# Substitutions in a minibinder against a FlbD family protein

The starting design was a 71-residue, three-helix minibinder, modelled around a long helix of a flagellar FlbD family protein from the Bacillus cereus group. All structures and outcomes here were computed predictions, not laboratory measurements.

Target sequence: MIYLTKSDSTKYLLNHNKIISIEKSLVGVNLLMEGGHTFTVIETEDEIKKLIERYKVNIIKAAIIEAKRCVENE

Starting design: SNELFAEILKELLGEAAEEYVEEFEEAFEEFEEMLDEALKGADVVEDTREIEDELLKHFIDSVKEIIKKIS

In silico complex, binder last:
Amino acid sequence: MIYLTKSDSTKYLLNHNKIISIEKSLVGVNLLMEGGHTFTVIETEDEIKKLIERYKVNIIKAAIIEAKRCVENE
Amino acid sequence: SNELFAEILKELLGEAAEEYVEEFEEAFEEFEEMLDEALKGADVVEDTREIEDELLKHFIDSVKEIIKKIS
Repeated sequence: MIYLTKSDSTKYLLNHNKIISIEKSLVGVNLLMEGGHTFTVIETEDEIKKLIERYKVNIIKAAIIEAKRCVENE
Repeated sequence: SNELFAEILKELLGEAAEEYVEEFEEAFEEFEEMLDEALKGADVVEDTREIEDELLKHFIDSVKEIIKKIS
């Protein structure tokens, strides 16, 4: 899940696994979603890809750190 | 990508973890699938923190089993 920003500065919380396409437009970046909706955000395609990667890295690192701690304490 | 997962695993668990990257990826994919199902496949959601935290416990349990195989 990632937070992306509308033109009015409010935020969407989007399921990154539901993004079909990311296309630049004159007014921002258009996201086509699997549910059939489109969203316009201010983040660039490169920024969106980095946010998705950061989300995955954070989940994976947190899980490994906690799992190591639990196994070592057994 | 696989390269990112492999780098994280090697950094935190050592070189032996490389043999288990596929099993780790399958566990992470299960986490993402369970999350998507809990959200009923919605494109836009509200605060998901409690759901993510609950499912993270399940992912942690899967990672524990992988770590036991590495040692």

Binder Ile8, Leu12, Phe28, Phe59, Val63 and their neighbours cradled a hydrophobic stripe running from target Val57 to Val71. At a second site, binder loop residues Asp43 and Val45 formed backbone hydrogen bonds with target Asn15 and Leu13. This design was the first lead.

## Round 1: Ala42Lys, Asp43Pro, Phe59Met

Set against the current lead, this variant was predicted to be an equivalent binder. Proline kept the backbone bond to target Asn15 but lost target Gly35 and Phe39, suggesting that the aspartate side chain was dispensable. Methionine still covered target Ile59 and Ala63, while lysine stayed peripheral.

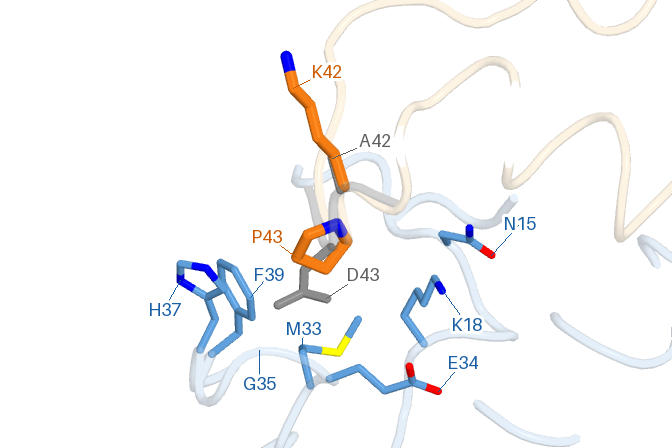
Asp43Pro and Ala42Lys near target Asn15, Lys18 and Met33, with old side chains gray, new ones orange and target residues blue. Here and below, any dashes link polar atoms that lie close in one sampled model; the text counts only contacts that most of the models share.

## Round 2: Leu13Phe, Asp43Glu, Val45Asp

These substitutions kept predicted affinity at about the lead's level. Phenylalanine preserved contact with target Ile64 and Lys68. Binder Asp45 let go of target Met1 and Leu13, but binder Ala42 took over the backbone bond to target Asn15, so the loop may have compensated by shifting.

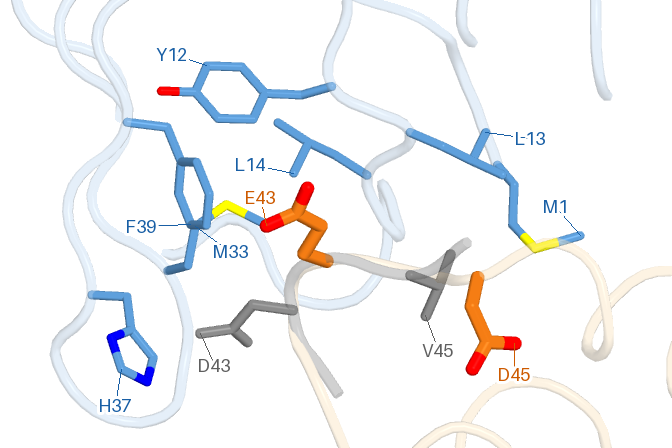
Asp43Glu and Val45Asp near target Met1, Leu13, Leu14 and Phe39.

## Round 3: Glu32Ser, Phe59Asp, Val63Ile

The computed effect on binding was unfavorable. Aspartate hydrogen-bonded to target Tyr55 but put a charge against hydrophobic target Ile59, where shedding water was probably costly. Isoleucine left target Ile64 and Ala67 for an earlier stretch of that helix, and serine traded target His16 for Asn15 and Asn17.

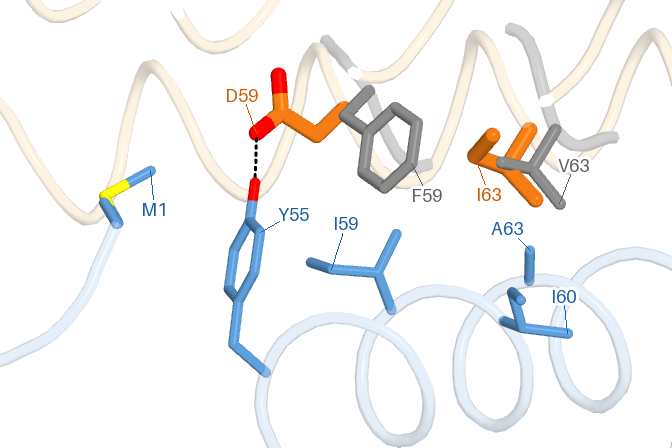
Val63Ile and Phe59Asp near target Tyr55, Ile59 and Ala63, with the old binder laid onto the new pose.

## Round 4: Ile8Met, Leu13Trp, Lys68Asn

Put simply, this binder was expected to stick less tightly. Asparagine gave up the salt bridge to target Glu74, and methionine lost target Val57. Tryptophan reached only leucine's former partners, target Ile64 and Lys68. Thinner contact at both ends of the stripe may explain the decline.

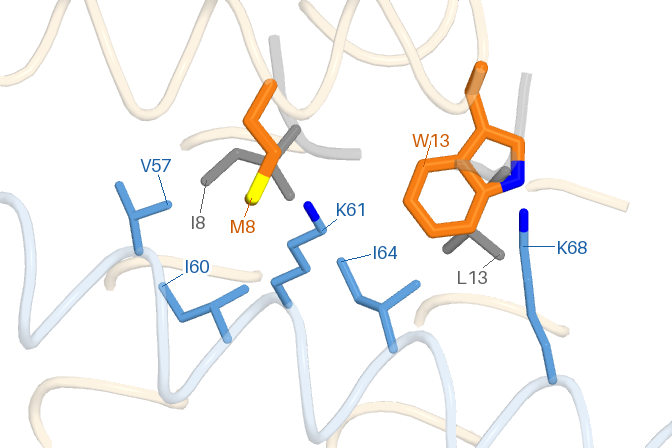
Ile8Met and Leu13Trp near target Val57, Lys61 and Ile64.

## Round 5: Leu12Tyr, Glu32Gly, Asp43Asn

This variant was modelled as roughly the lead's equal. Tyrosine extended the packing to target Ile65, and asparagine retained the backbone bond to target Asn15. Glycine removed the hydrogen bond to target His16, so gains and losses may have cancelled.

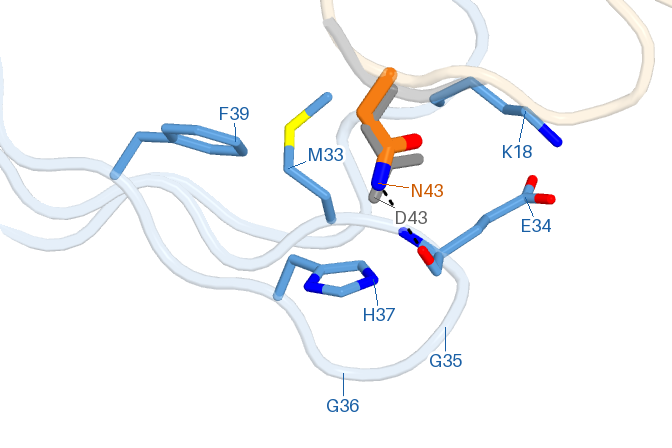
Asp43Asn near target Lys18, Met33 and Glu34.

## Round 6: Leu12Trp, Glu46Val, Lys64Trp

Relative to the current lead, these substitutions lowered predicted affinity. Binder Trp12 reached target Ile65, as tyrosine had, and valine made no lasting contact. Binder Trp64 gained target Glu74 but lost target Ala67 and Cys70, small residues that perhaps suited lysine's slender chain better.

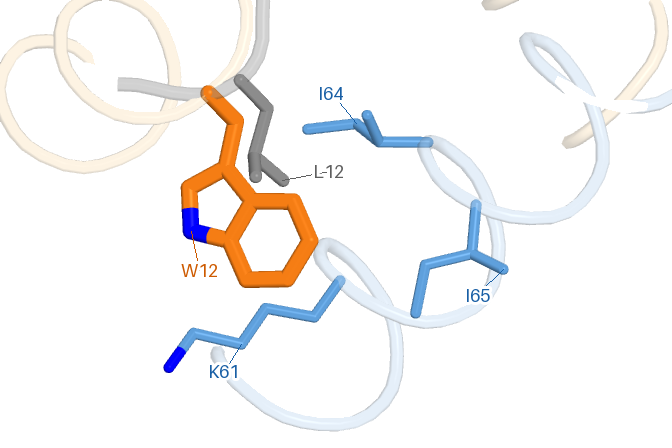
Leu12Trp near target Lys61, Ile64 and Ile65.

## Round 7: Leu4Met, Phe5Met, Lys68Arg

The predicted effect on binding was favorable, and this variant became the current lead. In the first helix, binder Met4 exchanged target Glu53 for Lys56, while binder Met5 stayed on target Ile60. Arginine kept the bridge to target Glu74, and binder Glu11 gained one to target Lys61. Flexible methionines may have let the helix settle, though no substitution was tested alone.

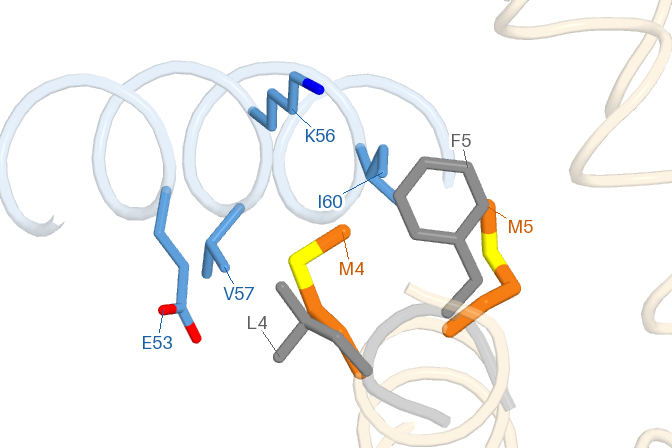
Leu4Met and Phe5Met near target Lys56, Val57 and Ile60.

## Round 8: Met4Phe, Phe31Leu, Leu56Ile

This binder was predicted to stick about as tightly as the new lead. Phenylalanine added target Glu53. Leucine drew back from target Ile59, but isoleucine moved onto it from target Ala63, possibly filling in. The bridge to target Lys61 disappeared without an evident net penalty.

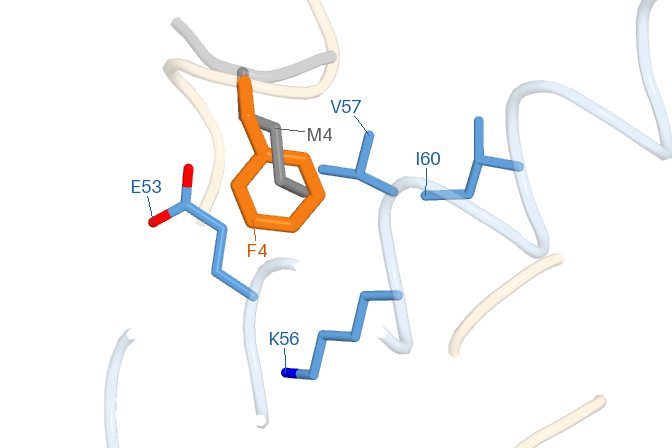
Met4Phe near target Glu53, Lys56 and Val57.

## Round 9: Phe28Arg, Asp47Arg, Val63Trp

Against the current lead, this was a far weaker predicted binder. In the second helix, binder Phe28 had spanned target Lys56, Ile59 and Ile60, and its replacement held only the last. Tryptophan exchanged target Ile64 and Ala67 for Ala63, while binder Arg47 found no partner. Both charge and bulk could have disrupted the hydrophobic centre.

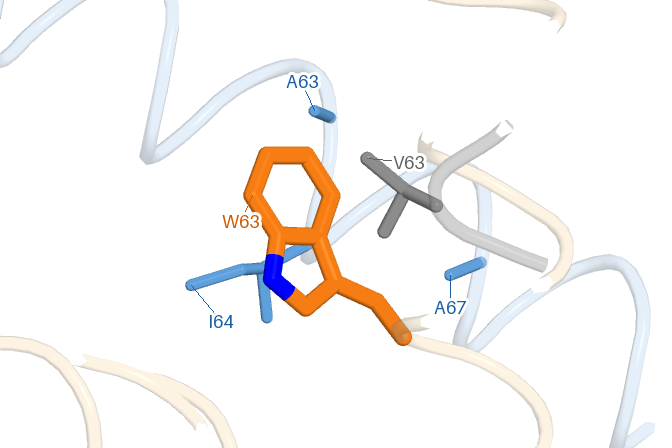
Val63Trp near target Ala63, Ile64 and Ala67.

## Round 10: Leu12Gln, Leu13Ile, Phe59Met

Computed affinity stayed near baseline. Glutamine lost target Lys61 but still lay against target Ile64, as did isoleucine, which released target Lys68. Methionine kept target Ile60 and Ala63. Continued coverage of these central residues may have been enough.

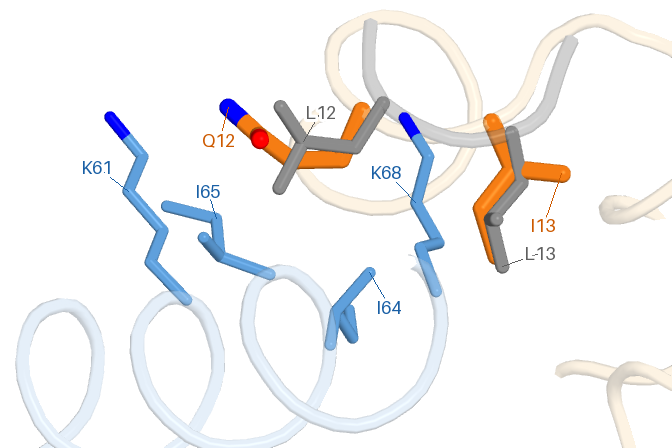
Leu12Gln and Leu13Ile near target Lys61, Ile64 and Lys68.

## Round 11: Leu39Gln, Val45Phe, Thr48His

The modelled effect on binding was unfavorable. All three positions lost their packing against target Met1, although glutamine found a hydrogen bond to target Asn15. Phenylalanine moved onto target Tyr12, Leu14 and Phe39, abandoning the backbone bond to target Leu13. The new contacts apparently did not repay these losses.

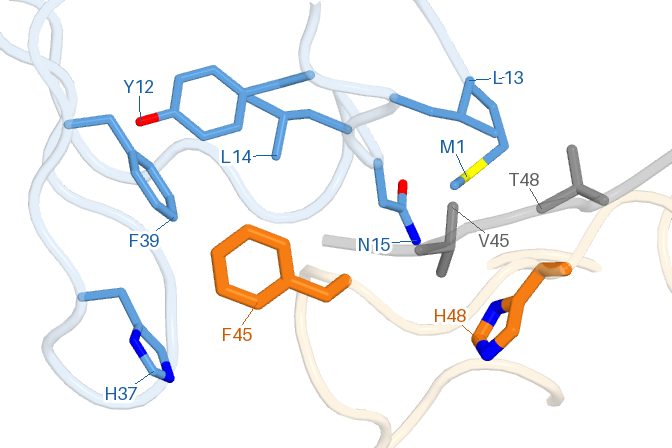
Val45Phe and Thr48His near target Met1, Tyr12, Leu13 and Phe39.

## Round 12: Glu32Ser, Ala42Asp, Lys64Ser

These substitutions were predicted to loosen the binder's grip. Binder Ser64 only grazed target Ala67, Cys70 and Val71, where lysine had packed, and binder Ser32 lost the bond to target His16. Aspartate remained marginal. The serines were probably too short to replace the longer side chains.

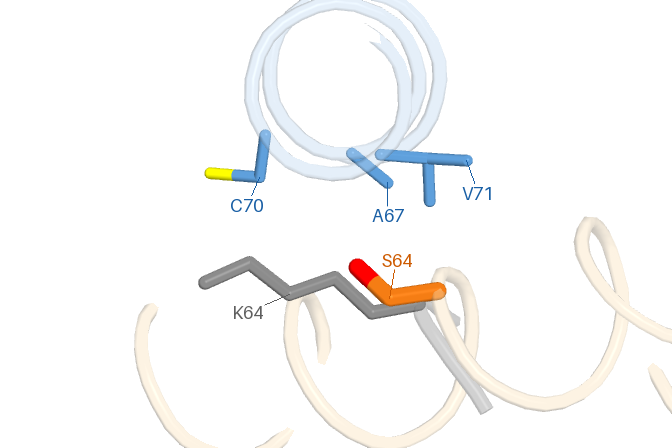
Lys64Ser near target Ala67, Cys70 and Val71.

## Round 13: Lys10Arg, Asp43Pro, Val63Asn

This variant and the lead were comparable predicted binders. Arginine lay outside the interface, and proline again preserved the backbone bond to target Asn15. Asparagine only brushed target Ile64 and Ala67, suggesting that valine's packing there was not essential.

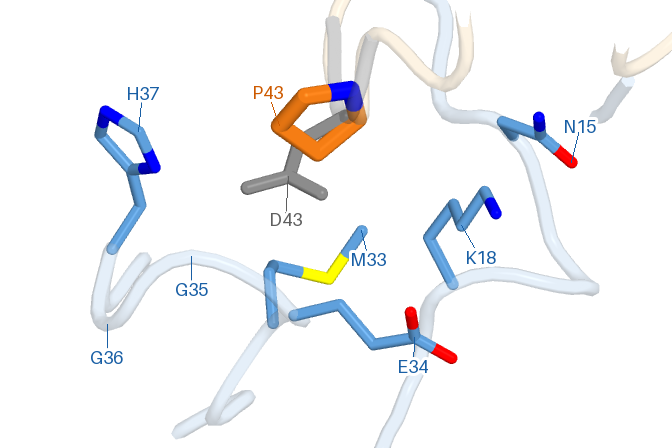
Asp43Pro near target Asn15, Met33 and Gly35.

## Round 14: Thr48Ala, Phe59Met, Val63Asn

Together these raised predicted affinity, and the variant became the current lead. Alanine stayed on target Met1, methionine released target Ile59, and asparagine made only glancing contact. Elsewhere, binder Leu12 gained target Ile65 and binder Glu52 gained target Met1. The contacts did not clearly explain the improvement. Phe59Met and Val63Asn had each appeared in neutral variants, but that did not isolate Thr48Ala as the cause.

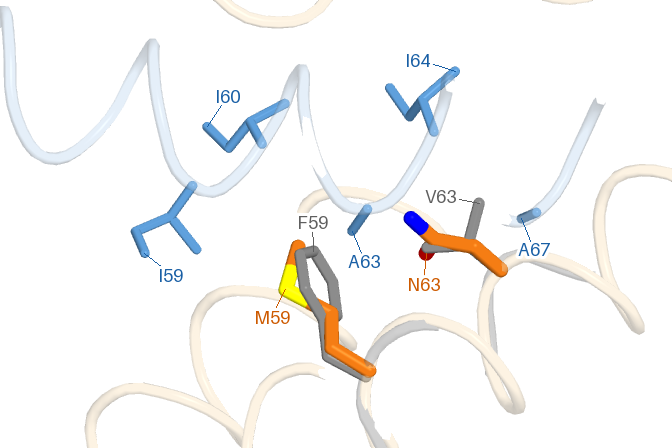
Phe59Met and Val63Asn near target Ile60, Ala63 and Ile64.

## Round 15: Leu9Ala, Ala42Lys, Asp43Pro

The predicted effect on binding was neutral. Like their predecessors, alanine only skimmed target Ile64, and lysine target Asn15 and Lys18. Proline once more kept the backbone bond to target Asn15, which probably explained its tolerance.

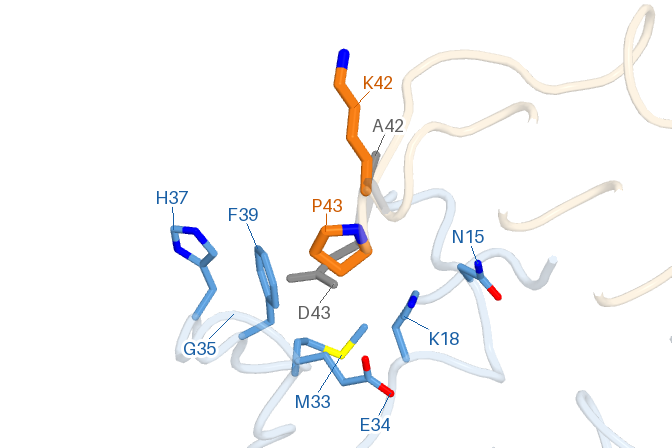
Asp43Pro and Ala42Lys near target Asn15, Lys18 and Met33.

## Round 16: Leu12Asn, Phe31Trp, Leu39His

This binder was expected to hold the target less tightly than the lead. Asparagine kept the backbone bond to target Lys68 but lost packing on target Lys61, Ile64 and Ile65. It was perhaps too short, since glutamine had still reached target Ile64. Tryptophan added target Tyr55 and histidine lost target Asn15, so either could also have contributed.

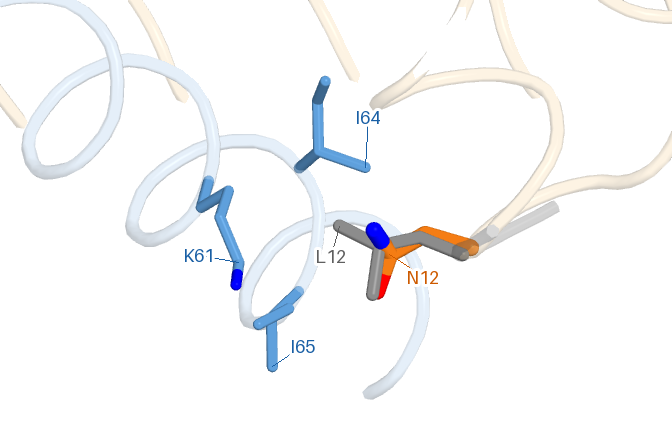
Leu12Asn near target Lys61, Ile64 and Ile65.

## Round 17: Leu9Lys, Phe28Gln, Val45Met

Set against the current lead, this variant was predicted to bind far more weakly. Glutamine, like arginine before it, retained only target Ile60, pointing to loss of the ring as a likely cause. Methionine also lost the backbone bond to target Leu13, and lysine brought a charge near target Ile60 and Ile64.

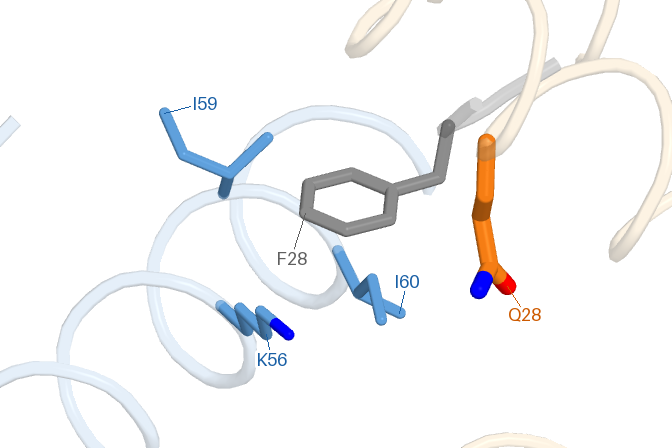
Phe28Gln near target Lys56, Ile59 and Ile60.

## The final design

The best design came from round 14 and carried Leu4Met, Phe5Met, Thr48Ala, Phe59Met, Val63Asn and Lys68Arg. Its predicted binding was far better than the starting design's, and its interface was modelled with confidence.

Final design: SNEMMAEILKELLGEAAEEYVEEFEEAFEEFEEMLDEALKGADVVEDAREIEDELLKHMIDSNKEIIRKIS

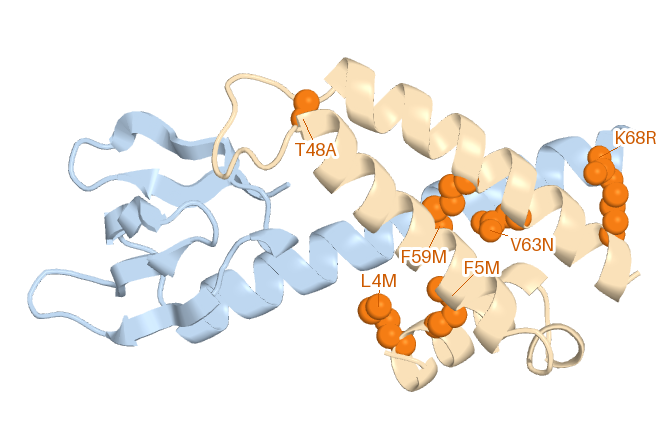
The final complex, with the target pale blue, the binder pale orange and the substituted side chains as orange spheres.

## What this target wants from a binder

The predictions favored hydrophobic coverage of target Ile59, Ile60 and Ile64, with phenylalanine at binder position 28 and a side chain at 12 long enough to pack. Farther along, they favored binder Lys64 against target Ala67, Cys70 and Val71, and a positive residue at binder position 68 facing target Glu74. Methionine suited binder positions 4, 5 and 59.

At the second site, they favored nonpolar contact with target Met1 and backbone pairing with target Leu13 and Asn15. Binder position 43 accepted several side chains, while valine was the safest choice at 45, although one aspartate variant held level.

The changes to avoid in the binder were polar replacements for Phe28, aspartate at 59, tryptophan at 63 or 64, and short polar residues at 12, 64 or 68. Because substitutions always came in threes, each of these preferences remained an inference.